# A minibinder for a Fusobacterium DUF1643 protein

Our target was a DUF1643 domain-containing protein from Fusobacterium nucleatum.

Target sequence: MKNKLEIDPTILKIKKIVEKRNYDGWIMLNLYAQVTPEPNELHKNEDFDIYLHKKNINIIKEILKNYPNVDILACWGNLINKRDYLKKVCLKEIFEVTKNRWVHIGSLTKKGNPRHPLYASIDANLEIFNIENYIENL

Starting minibinder: MSSYLFFLSLFFSSFSGNAIVILLKSKDLEPALKLLRAILRIQGRDITDEEFERMLGPVDSAEESVKEELREEFREFREEFREER

Co-folded model of the target and the binder:
Amino acid sequence: MKNKLEIDPTILKIKKIVEKRNYDGWIMLNLYAQVTPEPNELHKNEDFDIYLHKKNINIIKEILKNYPNVDILACWGNLINKRDYLKKVCLKEIFEVTKNRWVHIGSLTKKGNPRHPLYASIDANLEIFNIENYIENL
Amino acid sequence: MSSYLFFLSLFFSSFSGNAIVILLKSKDLEPALKLLRAILRIQGRDITDEEFERMLGPVDSAEESVKEELREEFREFREEFREER
Repeated sequence: MKNKLEIDPTILKIKKIVEKRNYDGWIMLNLYAQVTPEPNELHKNEDFDIYLHKKNINIIKEILKNYPNVDILACWGNLINKRDYLKKVCLKEIFEVTKNRWVHIGSLTKKGNPRHPLYASIDANLEIFNIENYIENL
Repeated sequence: MSSYLFFLSLFFSSFSGNAIVILLKSKDLEPALKLLRAILRIQGRDITDEEFERMLGPVDSAEESVKEELREEFREFREEFREER
């Protein structure tokens, strides 16, 4: 197993972004809970694991039950397009189980995606992310 | 000002383009600890003491008693997980 538990640059960047604002902590989750550091290793569409996905959704629901007053930072970048299910199944269902405010940092990418933390300025504002419009235009 | 930072990417890839971040407005870590245990059980992963300590590192200013409670819960999880194998 790779040392995926070591602090990685994305986590360090999120820590810096969050520390500059008025939050008490954060939890980073994946749209699809497959354990892999490589986008090319993501399950192909025919190998999508519905049980893994549903477990991820159940975890998110439990988090929101225990922490109902949270904001959701969208930060998946353009790589969300790597697999169709990331948008059309995973993100869509995550949106369906949330009623929270969604935000993104800085500007959207040219393709209309919220920026990945590594490519965002820690000094940029958190802006309201119109998740409803984003989902409708998938 | 944020005194407590908690992250939970233990079983999730640091894969860019696949993340959302739940921004907490609560200093109560106990629900998050219970969720961590549930995630570890679901993933079936054997996590070393060193890996666990690195997870605790981002929990800024956390009281040492809180960190010790986390270590004890982790030891209980690891013993239970190894016995199930």

Every structure and every effect on binding here came from computer prediction, and none was measured.

## The first helix, the strands and their connecting loop

The first variant carried S9I and L35Y. In the starting design, our initial reference, binder S9 grazed target I11 and M28, while L35, in the first helix, rested on target E62 and I63. Computed binding was essentially unchanged. The tyrosine added hydrogen bonds to target N66 and the E62 backbone, but these may simply have replaced bonds to water. Binder I9 remained peripheral.

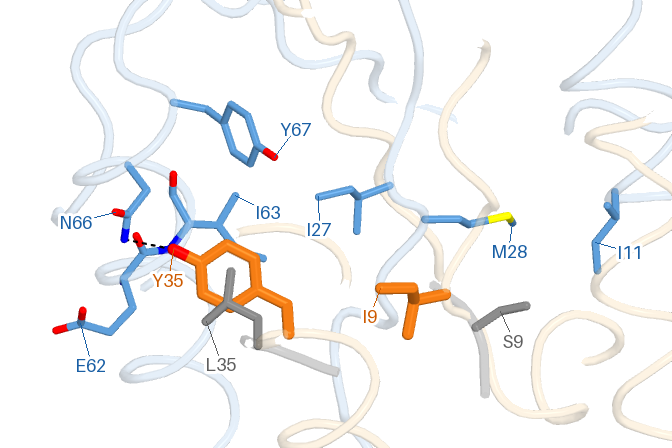
L35Y and S9I with target I27, M28, E62 and N66; old side chains are gray, new ones orange and target residues blue. The close-ups each come from a single predicted structure, whose polar contacts are dashed; a bond that most other predictions lack is treated as absent in the text.

Next came F12L and F15M, in the loop between the binder's strands. F12 had skimmed target M28 and N30, and F15 had lain against target P39 and L42. Predicted binding stayed about level. Neither replacement made firm contact, which suggests these rings contributed little in this setting.

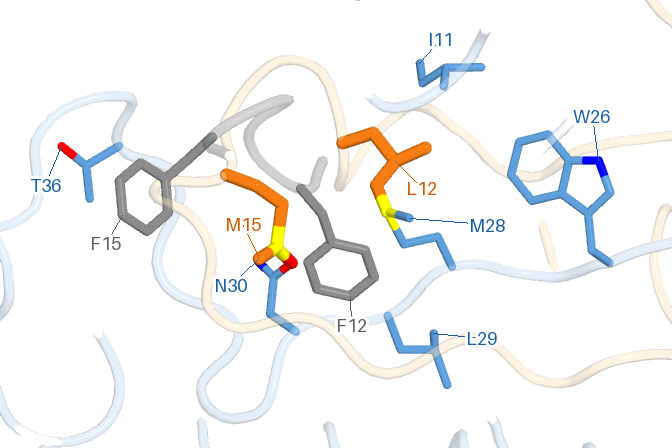
F12L and F15M with target M28, N30 and T36, the old binder overlaid on the new pose.

F6Y and A19W changed both strands. Binder F6 had made a backbone hydrogen bond with target W26; A19 had done likewise with target C75 and W76, and touched M28. Again, computed binding hardly moved. The tryptophan reached target T10 and H116, but Y6 had no lasting partner and some loop contacts disappeared, so gains and losses may have cancelled.

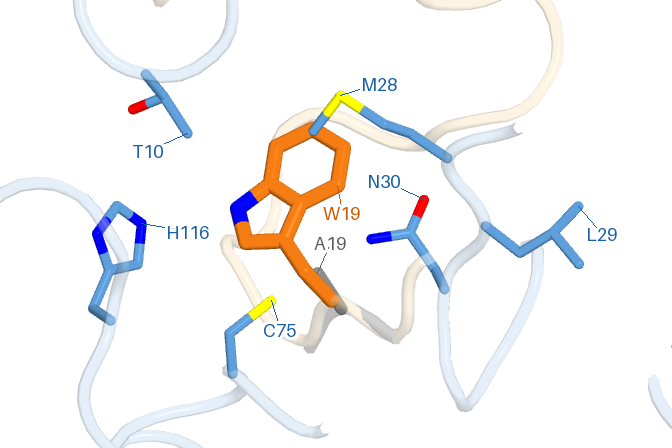
A19W with target T10, M28 and H116.

Then we had F11M and I20V. Binder F11 had touched target V35, and I20 had sat among target L29, I72, W76 and I94. This was a comparable predicted binder. M11 only brushed target V35, while the valine touched target L31 and W76 and kept its backbone bond to L29. A slightly smaller hydrophobic residue was apparently tolerated.

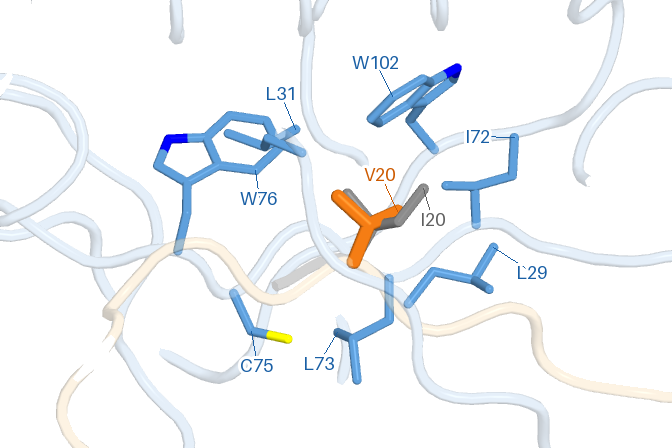
I20V with target L29, L31 and W76.

Still working from the starting design, consider F11D with L24I. The first replaced that ring on target V35; the second replaced a leucine lying against target G25, W26, I27 and Y67. Computed binding went up sharply, and this variant became the reference. D11 now met target M28 and N30, while I24 kept the leucine's partners. The β-branched isoleucine may have steadied the strand, or aspartate may have suited the polar surroundings of target N30.

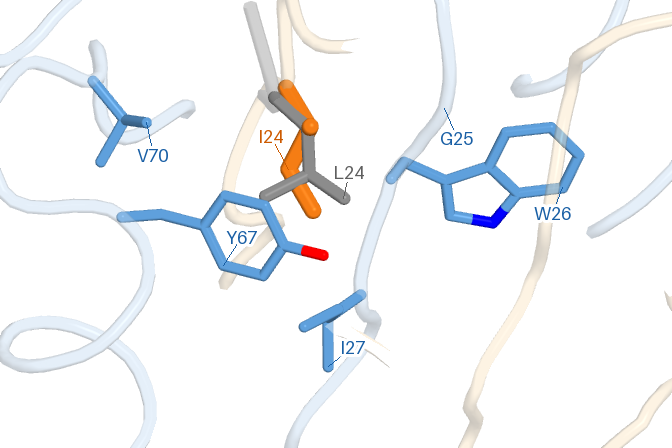
L24I with target G25, W26, I27 and Y67.

## The second strand and its surroundings

V21T and I22H altered the middle of the second strand. V21 had contacted target I14, W26, M28 and L73, and I22 target I27, L29, I63, V70 and I72. The pair was predicted to destabilize the complex severely. The binder shifted and lost several backbone bonds, leaving T21 grazing target W26 and H22 against target W26, I27 and Y67. Polar groups probably fitted badly among so many hydrophobic neighbours.

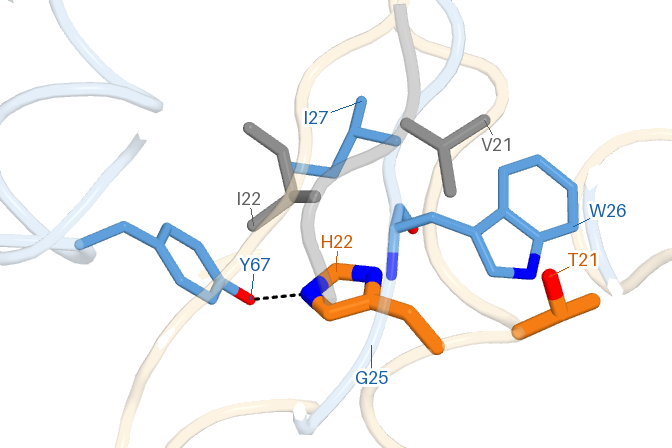
I22H and V21T with target W26, I27 and Y67, the old binder overlaid on the new pose.

What about A19V with the reversion I24L? In the reference, A19 made only backbone bonds, to target C75 and W76, and I24 lay on target G25, W26, I27 and Y67. This was a poorer predicted binder. Valine added packing against target M28 and C75, but L24 lost target W26. Either mutation could have been responsible.

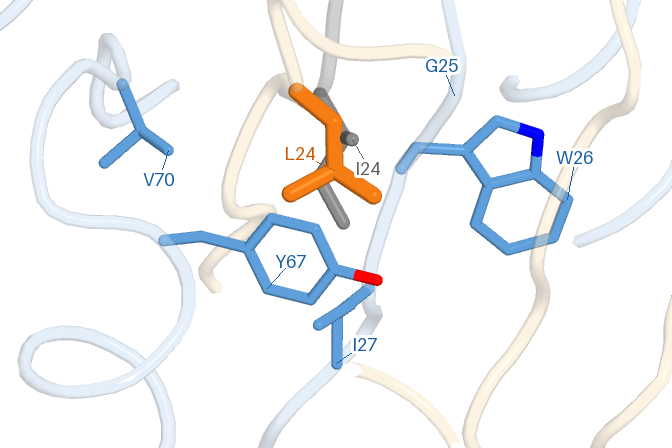
I24L with target W26, I27 and Y67.

A19V appeared again with I42E, which replaced a helix residue resting on target K55, N58 and I59. Computed binding went down. The binder shifted, and E42 formed a salt bridge with target K55 but gave up the other contacts. Both A19V variants lost the packing of binder I22 on target I27, hinting that valine disturbed the strand, although it was never tested alone.

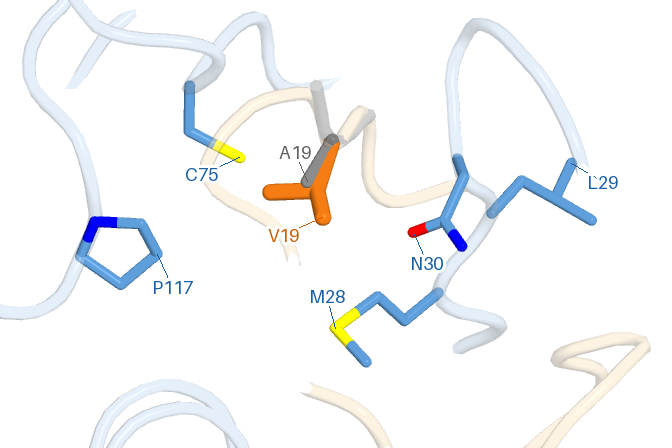
A19V with target M28 and C75.

F15Y and P58E changed separate loops. Binder F15 had leaned on target P37 and P39, and P58 on target I7 and I11. These mutations were predicted to impair binding. Y15 touched target T36, P37, L42 and L79, whereas E58 found no stable partner. Losing the proline's nonpolar contacts may have mattered, as may looser packing along the second strand.

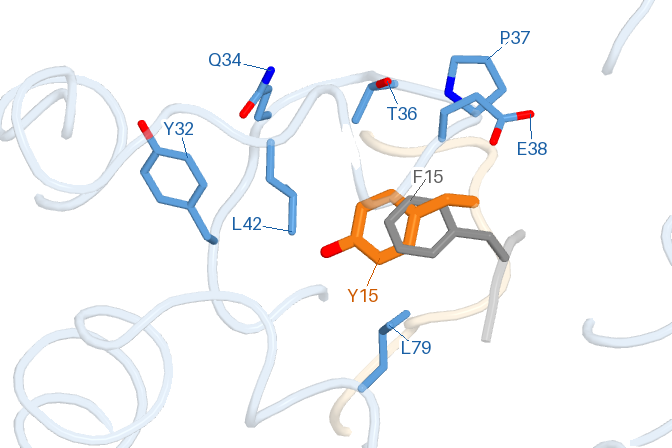
F15Y with target T36, P37, L42 and L79.

Now take S9N with A19L. Binder S9 had only brushed target M28, and A19 still offered just its backbone to target C75 and W76. The pair was predicted to improve binding, and both mutations entered the reference. Leucine kept those bonds and nestled against target M28, C75 and H116, while N9 stayed marginal. Binder D11 also gained a backbone bond with target M28. Leucine plausibly filled the space without valine's branching near the backbone or tryptophan's bulk, though asparagine may have contributed.

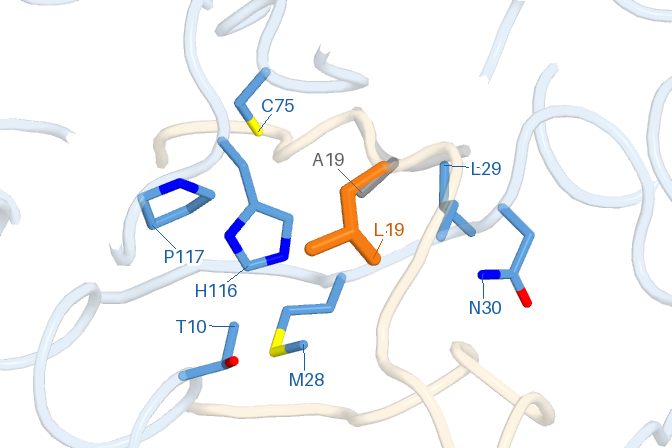
A19L with target M28, C75 and H116.

## The second strand from end to end

N18Y and S26P flanked the strand. Binder N18 had touched target L31 and L86, while S26 had hydrogen-bonded to target D24 and touched Y67. Computed binding fell steeply. The tyrosine added target N30, L42 and L79, so more contacts were clearly no guarantee. Proline, which has no backbone NH, lost the bond to target D24, one possible cause of the drop.

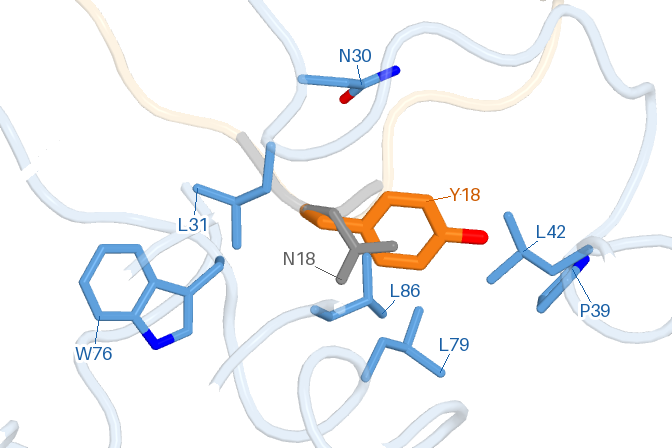
N18Y with target N30, L31, L42, L79 and L86.

L19R and I39T replaced the leucine on target M28, C75 and H116 and a helix isoleucine on target I59. The result was a much poorer predicted binder. Arginine retained only target M28, losing the backbone bonds to C75 and W76, and threonine scarcely reached target I59. The cost of burying a charge could explain this, perhaps compounded by weaker helix packing.

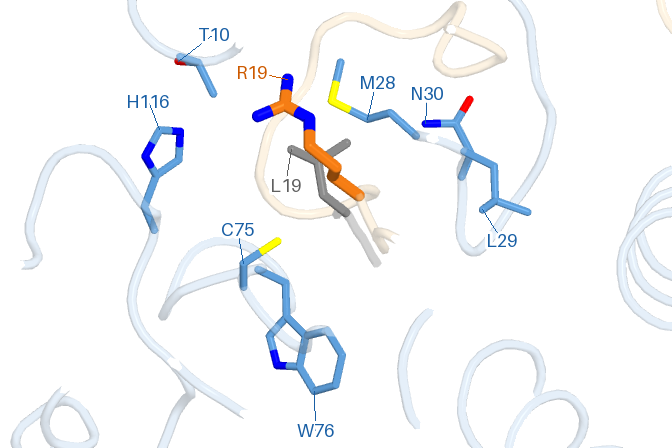
L19R with target M28, C75, W76 and H116.

Next were I24Y and D28I. Binder I24 had covered target G25, W26, I27 and Y67, and D28 had just reached that same tyrosine. The variant was predicted to impair binding greatly. Yet Y24 kept every partner and added target V70, and I28 remained peripheral. These local contacts did not explain the result, though binder F6 lost target I27 and Y67, possibly through crowding.

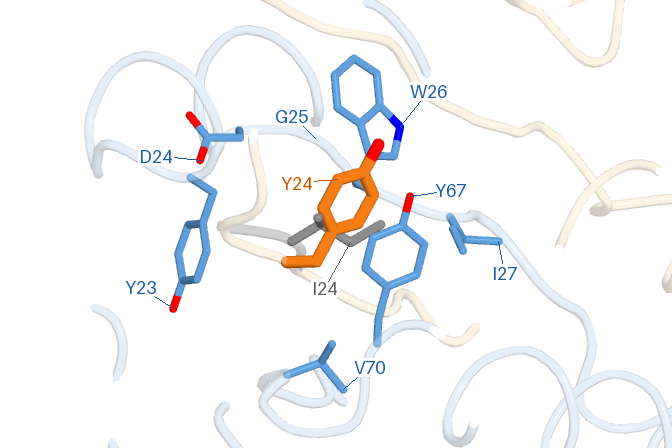
I24Y with target I27, Y67 and V70.

N9Y came with V21P. Binder N9 had lightly touched target I11 and M28, while V21 had fitted against target I14, W26 and L73. Computed binding dropped a long way. Proline kept target L73 but exchanged I14 and W26 for M28 and C75, and Y9 stayed marginal. Binder L10 and D11 lost backbone bonds to target M28, so proline may have distorted the sheet.

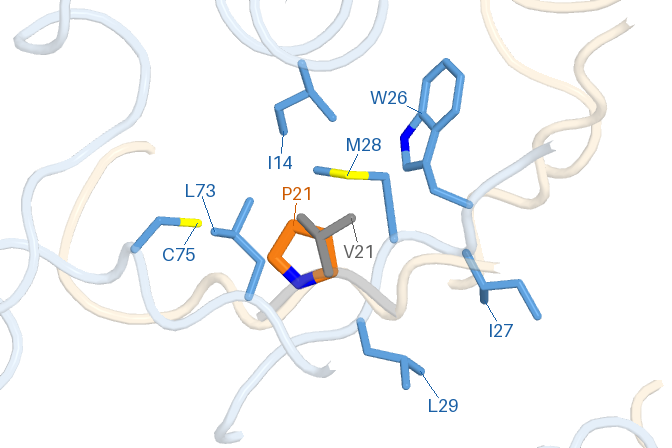
V21P with target I14, W26, M28 and L73.

I20G and I22W made one side chain vanish and another grow. I20 had contacted target L29, W76 and I94, and I22 the target's hydrophobic patch around I27, I63 and I72. They were predicted to destabilize the complex heavily. The binder moved, G20 made no lasting contact, and W22 merely skimmed target M28. Glycine probably left a cavity, and tryptophan may have been too large.

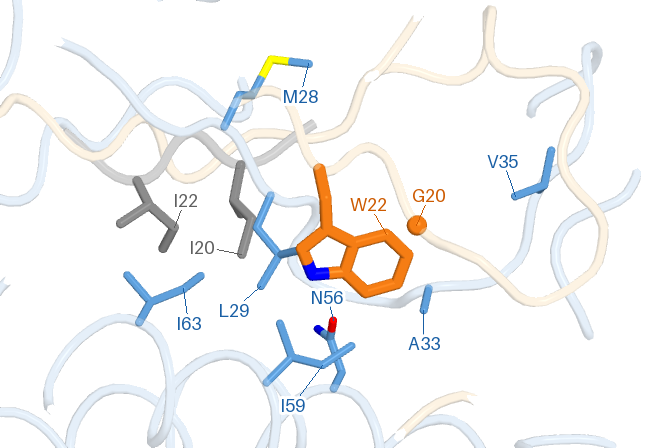
I22W and I20G with target M28, L29 and I63, the old binder overlaid on the new pose.

I20G returned with L19K, removing both that isoleucine and the leucine beside target M28, C75 and H116. This too was a far poorer predicted binder. It adopted a different pose, with both positions losing their backbone bonds and making only glancing contacts around target N30. Charge and flexibility together probably kept the strand from seating.

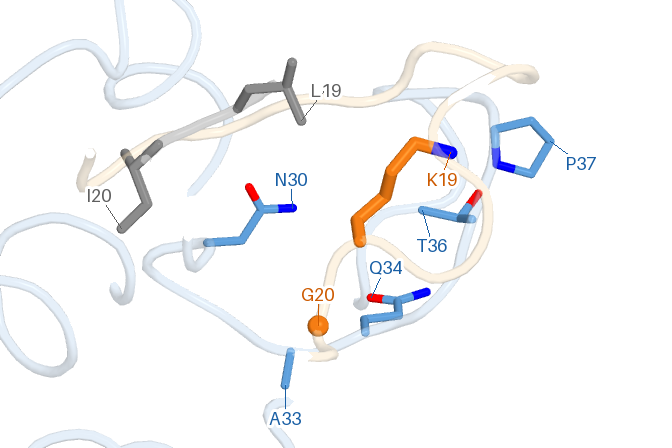
L19K and I20G with target N30, A33 and Q34, the old binder overlaid on the new pose.

## The helix face and the amino terminus

N9Q and L35I were conservative mutations. Binder N9 had grazed target I11 and M28, and L35 had rested on target E62, I63, N66 and Y67. Computed binding decreased. I35 lost target E62, Q9 remained marginal, and binder L10 lost its backbone bond to target M28. Since tyrosine had been tolerated at position 35, β-branching in the helix seemed a likelier problem than size, but glutamine could not be excluded.

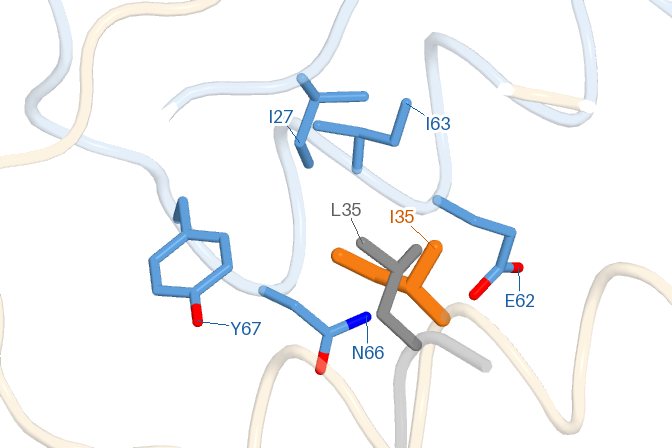
L35I with target E62, I63, N66 and Y67.

Y4I and K25R changed two loop residues. Binder Y4 had hardly reached target D24, and K25 had lain against target Y23. The pair was predicted to stabilize the complex, and became the reference. I4 settled against target K15, V18, E19, D24 and W26, while R25 kept target Y23 and hydrogen-bonded to the backbone of R21 and N22. A better-seated terminus, arginine's extra hydrogen-bond donors, or both could account for the gain.

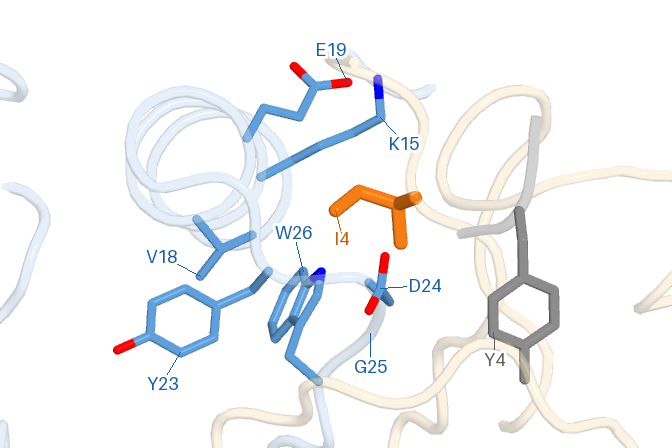
Y4I with target K15, V18, E19 and W26, the old binder overlaid on the new pose.

## The interface as a whole

That variant was the best overall and a far better predicted binder than the start. It carried Y4I, S9N, F11D, A19L, L24I and K25R.

Final sequence: MSSILFFLNLDFSSFSGNLIVILIRSKDLEPALKLLRAILRIQGRDITDEEFERMLGPVDSAEESVKEELREEFREFREEFREER

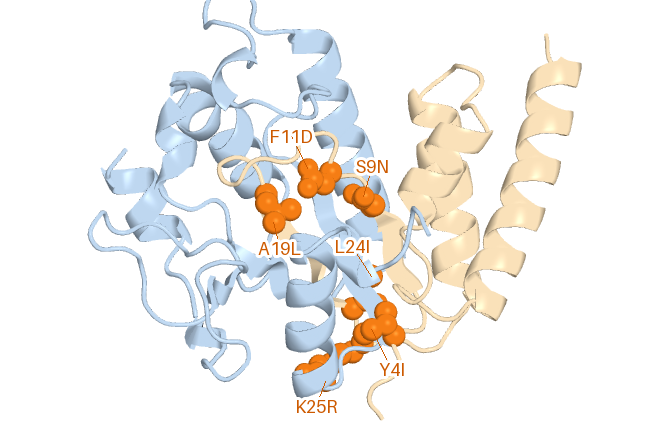
The final complex, with the target pale blue, the binder pale orange and side chains that differ from the start as orange spheres.

So what did this target want? Bearing in mind that mutations always came in pairs, the predictions favored two binder strands hydrogen-bonded to the target's backbone, with hydrophobic side chains at positions 6 to 8 and 19 to 24. On the second strand, that meant leucine at 19 against target M28 and C75, isoleucine or valine at 20 against target W76, and compact β-branched residues at 21, 22 and 24.

Around that core, the favored binder had isoleucine at 4, aspartate at 11 bonding to target N30, and arginine at 25 reaching the target's backbone. Its L35, I39 and I42 lay along the target helix containing I59 and I63.

The predictions argued against charge or valine at 19, glycine at 20, polar residues at 21 and 22, large rings at 22 and 24, and proline at 21 or 26. Above all, they favored side chains that fitted their hydrophobic surroundings while leaving the backbone pairing intact.